The target was a DUF1273 family protein from Bacillota, and the sequence used may represent a single domain of it. Its binding site spanned helices and loops, with aromatic and other nonpolar side chains interspersed with charged ones.

Target sequence: MCGTKSCAILGHNPMRFAWGFDEEAAECHDMKMELAQQIMVLRQQGVTHFSVACDYGVGLYAAELINVLRDNDPELMLFCVTPYEEQSTKWTPELRERYFDMLVKCTHMTAVYTHKQPDAQLKAYRTIIRQTDMVLAVYDPASARGDDTDKAVSYVRELHRPMLMIHPDTLKTTYSCVEV

Starting design, a 94-residue minibinder: SQAQKMFYLRLAMKVLLGAGKKLFKVIRKIKRMLRTGKYTEKELKEAEEERDFLQEILAETFDHFVDKAEDAGDLAAIPEAIQELEDLDASDDD

The predicted pose of the binder on its target:
């Protein structure tokens, strides 16, 4: 994709995934492998700017994968948009450590709010979508329930952003760039 | 379709029971720490934080499961899931 330099990464809350919050499950490892592969394909096509909205699911997984890749690729950039500054306060010690490690290593971080707000996560998603040329999502549209991820995907379509979707169950990737 | 609704209900049930297993394992770990006295203040605090996070996760996952049971018109799945969670809580596996 000539001229595409930036990509937002987002996906379902882990409660949608068959492995839930069990990151040691083989299915979670397989999904993370596919996510890494798609990031590397995009990098090979010239995408160097990746943005996440800093959830404890796909956003965190993607950020960790990108920071590993950044160890040997100084052109890769990770931009973190947190819903609010105090976000990880109630997370587990392990998740807080991973969250802070992500933010310390990233290229640039911003926060939508100082304190928790009902729309904070959705605004973080909308921010990364508006700031980038395309979206990579771990998403099953048939499972939509009206949550923030579903609203974020609707916003991608409203803006006619190209979107690569990794299906969380099959790991098949589809490309969605609708010309009306 | 009804088949699709039943698929998502079964998925939500699996995730709910998985979250329950993790929570009850941490709760039993805390009980063992307190019974034996073999823990540091840091270890207990970290286990309690993990329990609190998993309690919130279980509540959110249960709400999601209930939504899928309603969508599928299978409200009997709700008391069945509660019974399975109670059975997991009664288990003495580490």
């Amino acid at each position: 994709m000539c001229g595409t330099k930036s990509c937002a990464i987002l996906g379902h809350n882990p409660m949608r995934f068959a492995w839930g919050f069990d990151e040691e499950a083989a299915e979670c490892h397989d999904m993370k492998m596919e996510l890494a592969q798609q990031i590397m394909v995009l990098r090979q096509q010239g995408v160097t700017h990746f943005s996440v909205a800093c959830d404890y699911g796909v956003g965190l997984y993607a950020a960790e994968l990108i920071n590993v890749l950044r160890d040997n690729d100084p052109e890769l950039m990770l931009f973190c948009v947190t819903p609010y500054e105090e976000q990880s306060t109630k997370w587990t010690p392990e998740l807080r450590e991973r969250y802070f490690d992500m933010l310390v290593k990233c290229t640039h971080m911003t926060a939508v709010y100082t304190h928790k707000q009902p729309d904070a996560q959705l605004k973080a998603y909308r921010t990364i979508i508006r700031q980038t040329d395309m979206v990579l999502a771990v998403y099953d549209p048939a499972s939509a329930r009206g949550d923030d991820t579903d609203k974020a995907v609707s916003y991608v379509r409203e803006l006619h952003r190209p979107m690569l979707m990794i299906h969380p169950d099959t790991l098949k990737t589809t490309y969605s760039c609708v010309e009306v | 379709s009804q088949a699709q609704k039943m698929f998502y209900l079964r998925l939500a049930m699996k995730v709910l029971l998985g979250a329950g297993k993790k929570l009850f394992k941490v709760i039993r770990k805390i009980k063992r720490m307190l019974r034996t006295g073999k823990y540091t203040e840091k270890e207990l605090k970290e286990a309690e934080e993990e329990r609190d996070f998993l309690q919130e996760i279980l509540a959110e996952t249960f709400d999601h499961f209930v939504d899928k049971a309603e969508d599928a018109g299978d409200l009997a799945a709700i008391p069945e899931a509660i019974q399975e969670l109670e059975d997991l809580d009664a288990s003495d596996d580490d």

All structures and binding outcomes described here were computed, and none came from experiment. The binder met the target through its first two helices. Each variant was compared with the parent sequence, meaning the best design up to that point.

Mutating binder Phe53 to Val in helix 2 left a weaker predicted binder. The phenylalanine ring had rested against target Tyr56, Trp91, Thr92 and Leu95, whereas the valine variant could not be placed reliably. Valine is also hydrophobic, but was probably too short to fill this partly aromatic patch.

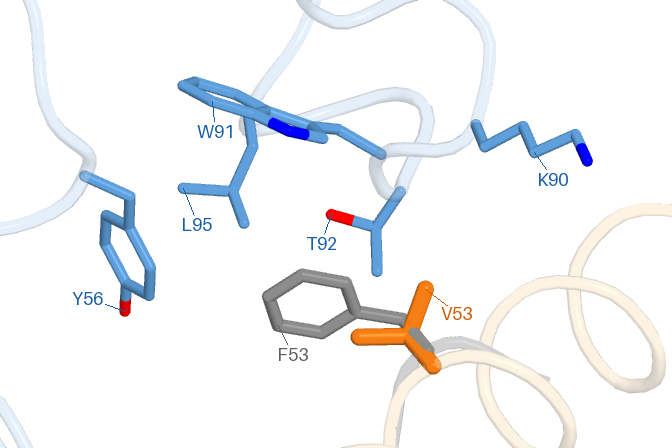
Binder Phe53 to Val near target Tyr56, Trp91, Thr92 and Leu95, with the old side chain in gray, the new one in orange and target residues in blue. The close-ups each come from a single predicted structure, whose polar contacts are dashed; a bond that most other predictions lack is treated as absent in the text.

Our model estimated that changing binder Thr61 to Glu in helix 2 diminished binding. Threonine had only grazed target Met15 and Phe21, and with glutamate the binding mode became uncertain. A longer, charged side chain was likely costly to accommodate beside these nonpolar residues.

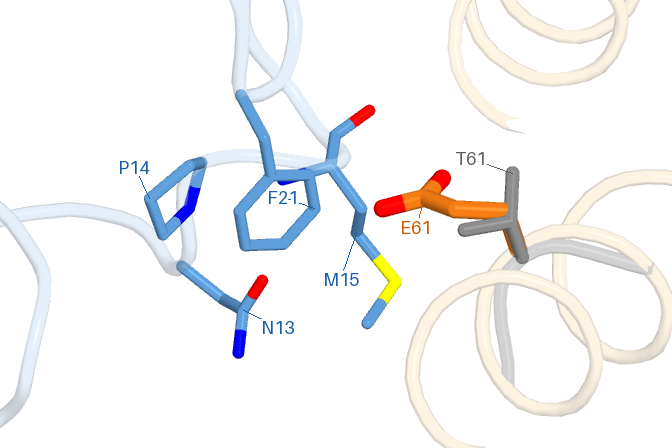
Binder Thr61 to Glu, overlaid on the parent pose, near target Met15 and Phe21.

With Gln4 changed to Leu in helix 1, the binder was predicted to stick about as tightly as before. Both side chains made only marginal contact with target Ala142, so the added hydrophobicity apparently had little to act on. Binder His64 lost its packing against target Arg145, and the mutation was not kept.

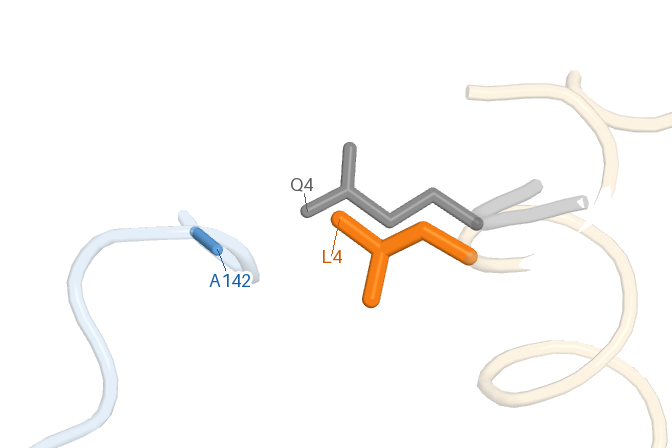
Binder Gln4 to Leu beside target Ala142.

For the variant combining binder Tyr8 to Leu and Glu46 to Arg, predicted affinity sank below that of the parent sequence. Tyr8, in helix 1, had hydrogen-bonded to target Asp140 and lain against Ala142 and Ser143, while Glu46, in helix 2, had contacted target Pro93. No dependable complex emerged. Leucine cannot form that hydrogen bond and arginine reversed a charge, so either could have been responsible.

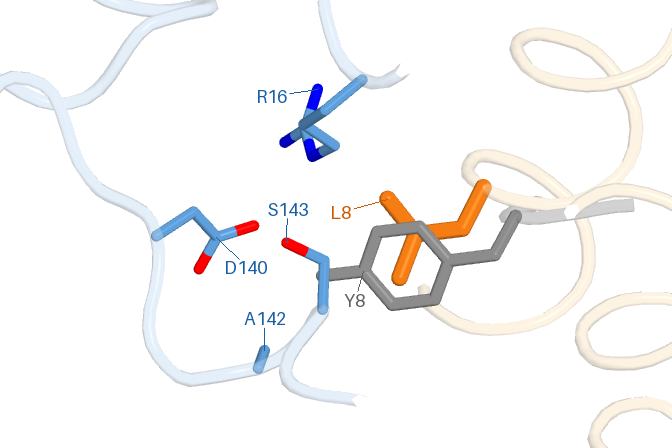
Binder Tyr8 to Leu near target Asp140, Ala142 and Ser143.

Once binder Phe7 was mutated to Lys in helix 1, computed affinity was lower. Phenylalanine had only brushed target Asp169. Although lysine could in principle pair with that carboxylate, the variant had no well-defined placement, and so slight an original contact did not explain the loss.

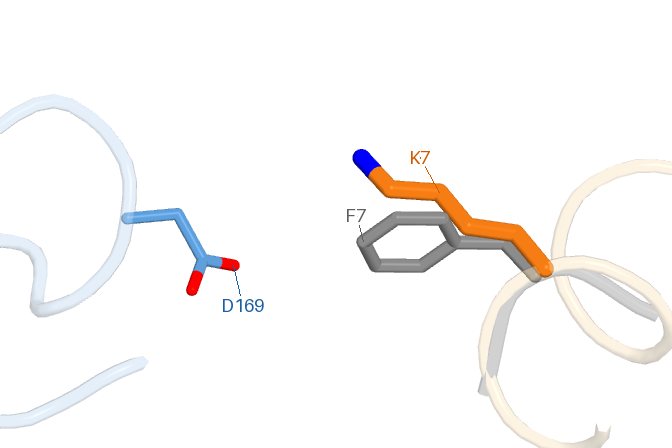
Binder Phe7 to Lys, overlaid on the parent pose, beside target Asp169.

Together, binder Tyr8 to Thr and Phe53 to Gln left a far weaker predicted binder. One ring was removed from the target surface around Asp140 and another from the patch around Trp91, and no reliable arrangement remained. The smaller polar replacements probably covered neither surface well, although their separate effects were not resolved.

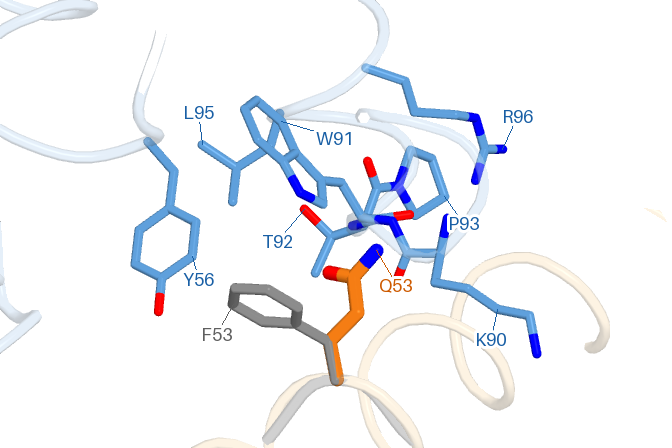
Binder Phe53 to Gln, overlaid on the parent pose, near target Tyr56, Trp91, Thr92 and Leu95.

Our model estimated that binder Glu46 to Thr with Glu49 to Leu, both in helix 2, left binding essentially unchanged. Position 49 exchanged a salt bridge to target Arg96 for packing against target Pro93, which Thr46 now scarcely reached. Binder Tyr8 and Lys22 gained packing with target Asp140 and Asp22, respectively, while binder Ile57 lost contact with target Tyr56. These changes may have offset one another, and the parent sequence was retained.

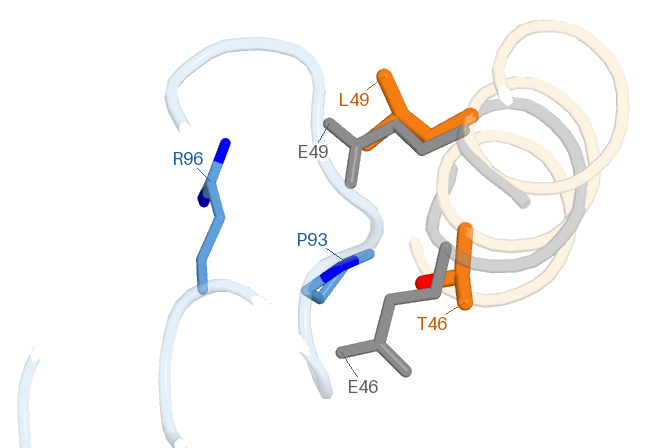
Binder Glu46 to Thr and Glu49 to Leu near target Pro93 and Arg96.

The modelled affinity of the variant carrying binder Val15 to Phe and Lys22 to Asn fell far below that of the parent sequence. In helix 1, Val15 had fitted against target Met15 and Gly20, and Lys22 had hydrogen-bonded to the backbone of target Phe21. The variant could not be positioned with confidence. A bulky ring may have crowded the interface, asparagine may have been too short to reach the backbone, or both.

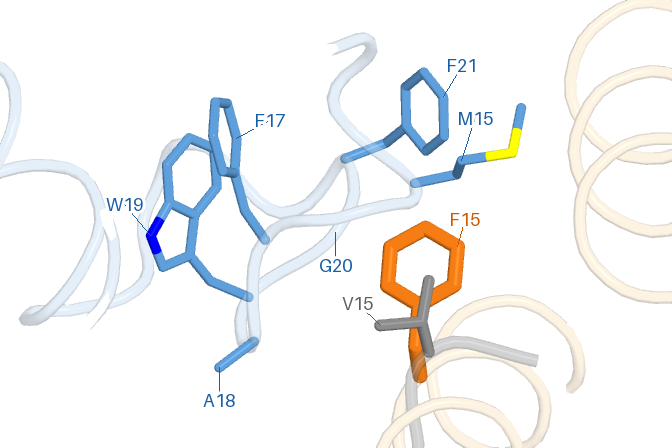
Binder Val15 to Phe, overlaid on the parent pose, near target Met15, Gly20 and Phe21.

Once binder Tyr8 to Phe was in the sequence, predicted affinity was lower. The mutation kept the ring that had met target Ala142 and Ser143 and removed only the hydroxyl, yet the complex became uncertain. This suggested that the hydrogen bond to target Asp140 mattered, consistent with the earlier variants that lacked this tyrosine.

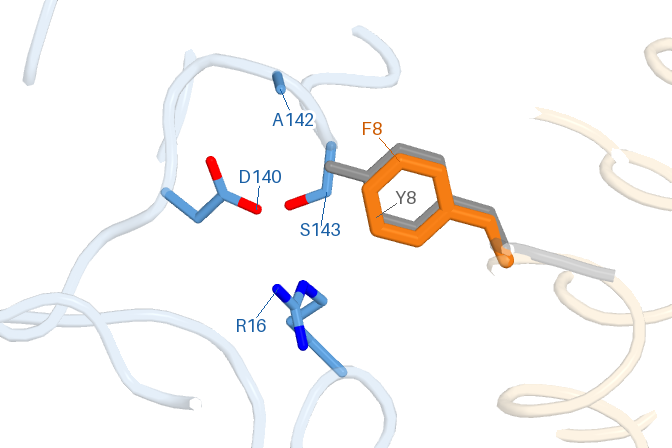
Binder Tyr8 to Phe near target Asp140, Ala142 and Ser143.

Changing Leu11 to Arg in helix 1 was predicted to make the binder stick far more tightly. Leucine had simply leaned on target Arg16 and Ala18. Arginine packed against target Phe17 and Ala18, hydrogen-bonded to the backbone of Arg16 and formed a salt bridge with Asp169. Binder His64 also gained contact with target Arg16. The long arginine stem apparently preserved nonpolar packing while its charged tip engaged partners that leucine could not. This variant became the parent sequence.

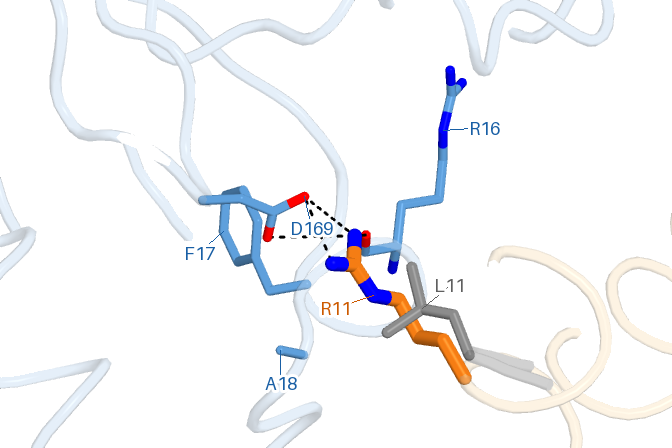
Binder Leu11 to Arg among target Arg16, Phe17, Ala18 and Asp169.

Mutating binder Phe53 to Met and Glu60 to Met in helix 2 left a much weaker predicted binder than the new parent sequence. Phe53 had occupied the patch around target Trp91, and Glu60 had lightly touched target Met15 and Tyr56. The binder shifted, bringing Met53 against target Glu85 and Met109, and Met60 against target Phe100. Binder Lys22 lost its hydrogen bond to target Phe21, and binder Ile57 left target Tyr56. Removal of the ring was a plausible cause, given the valine result, but Met60 may have contributed.

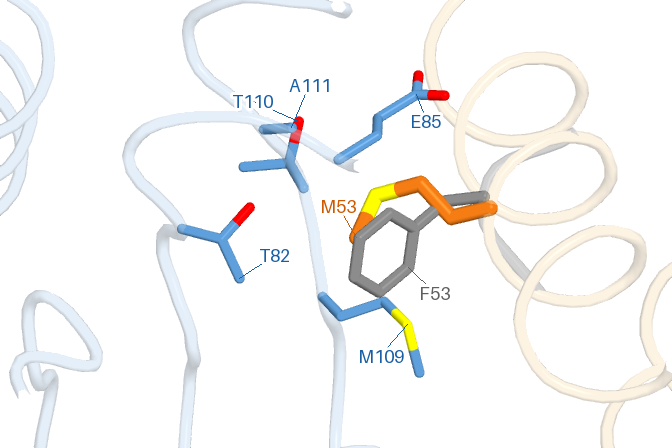
Binder Phe53 to Met, with the parent overlaid on the variant's pose, near target Glu85 and Met109.

Our model estimated that binder His64 to Tyr in helix 2 boosted binding. Both residues packed against target Met15, Arg16 and Arg145, but only histidine hydrogen-bonded to Arg145. The contacts alone therefore did not explain the gain, though the larger ring may have covered these long side chains better. Tyr64 joined Arg11 in the parent sequence.

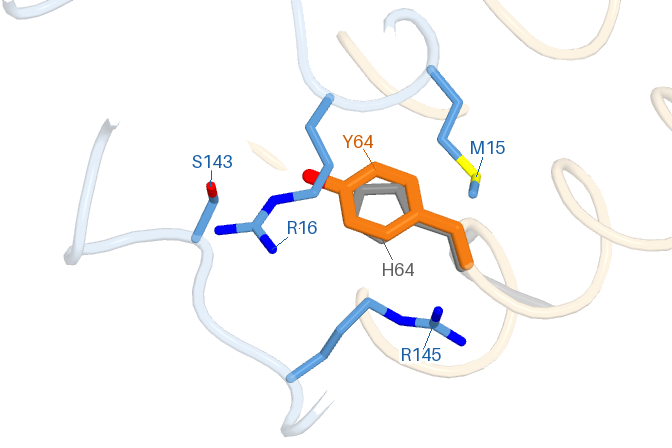
Binder His64 to Tyr near target Met15, Arg16 and Arg145.

With Val15 changed to Trp and Thr61 to Ile, the binder was expected to hold the target far less tightly. Val15 had sat against target Met15 and Gly20, with Thr61 at the fringe of target Met15 and Phe21, and the variant gave no trustworthy complex. Both variants with a large aromatic at position 15 thus fared poorly, hinting at limited room, but each carried a second mutation.

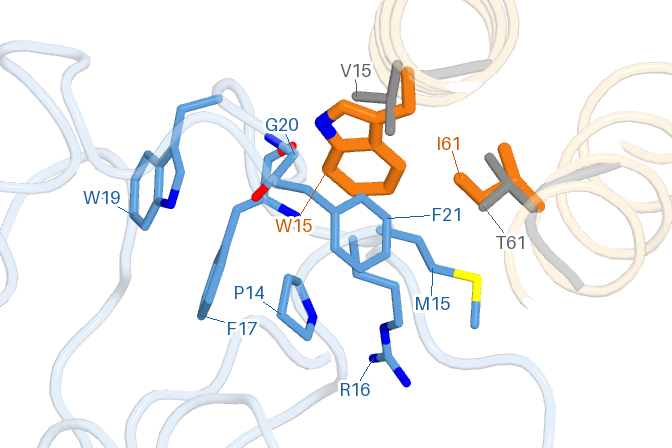
Binder Val15 to Trp and Thr61 to Ile, overlaid on the parent pose, near target Met15, Gly20 and Phe21.

For the variant pairing binder Lys14 to Arg with Lys68 to Leu, computed affinity rose above that of the parent sequence. Position 14, in helix 1, made no consistent target contact with either side chain. In helix 2, Lys68 had hydrogen-bonded to the backbone of target Ser143, whereas Leu68 lay against target Arg145. That arginine lost contact with binder Tyr64, but gained packing and a salt bridge with binder Asp71 and recovered the salt bridge with binder Asp67 seen in the starting design. This rearrangement may have explained the gain, although neither mutation was tested alone. Both were carried forward.

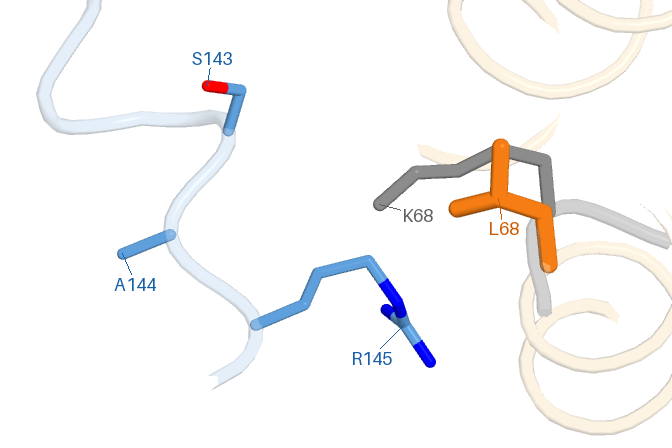
Binder Lys68 to Leu near target Ser143, Ala144 and Arg145.

Once binder Glu46 was mutated to Asp, predicted affinity was about the same. The shorter side chain kept both the negative charge and the contact with target Pro93, suggesting that exact length mattered little here. The mutation was not adopted.

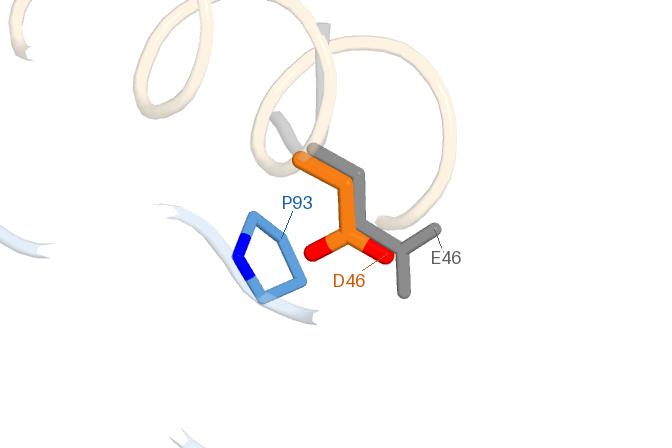
Binder Glu46 to Asp beside target Pro93.

The best design overall carried Leu11 to Arg, Lys14 to Arg, His64 to Tyr and Lys68 to Leu. It was predicted to bind far better than the starting design, and its interface was modelled with confidence.

Final sequence: SQAQKMFYLRRAMRVLLGAGKKLFKVIRKIKRMLRTGKYTEKELKEAEEERDFLQEILAETFDYFVDLAEDAGDLAAIPEAIQELEDLDASDDD

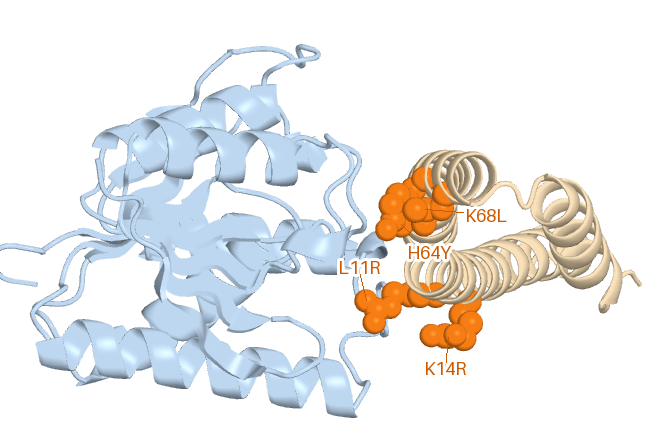
The final complex, with the target in pale blue, the binder in pale orange and side chains that differ from the starting design as orange spheres.

Overall, the predictions favored a binder that combined aromatic packing with well-placed polar groups. On helix 1, they favored arginine at position 11, reaching target Asp169 and the Arg16 backbone, and tyrosine at position 8, offering its hydroxyl to target Asp140. The best design also retained the compact Val15 and the backbone hydrogen bond from Lys22. On helix 2, they favored phenylalanine at position 53 against target Tyr56, Trp91, Thr92 and Leu95, and tyrosine at position 64 against target Met15 and Arg16. They also supported surrounding target Arg145 with binder Asp67, Leu68 and Asp71, although Leu68 was assessed only alongside Arg14.

Binder positions 4, 46 and 49 tolerated some substitution without predicted benefit. The predictions argued against replacing binder Tyr8 or Phe53, placing glutamate at position 61 or lysine at position 7, and, less certainly, introducing a bulky ring at position 15.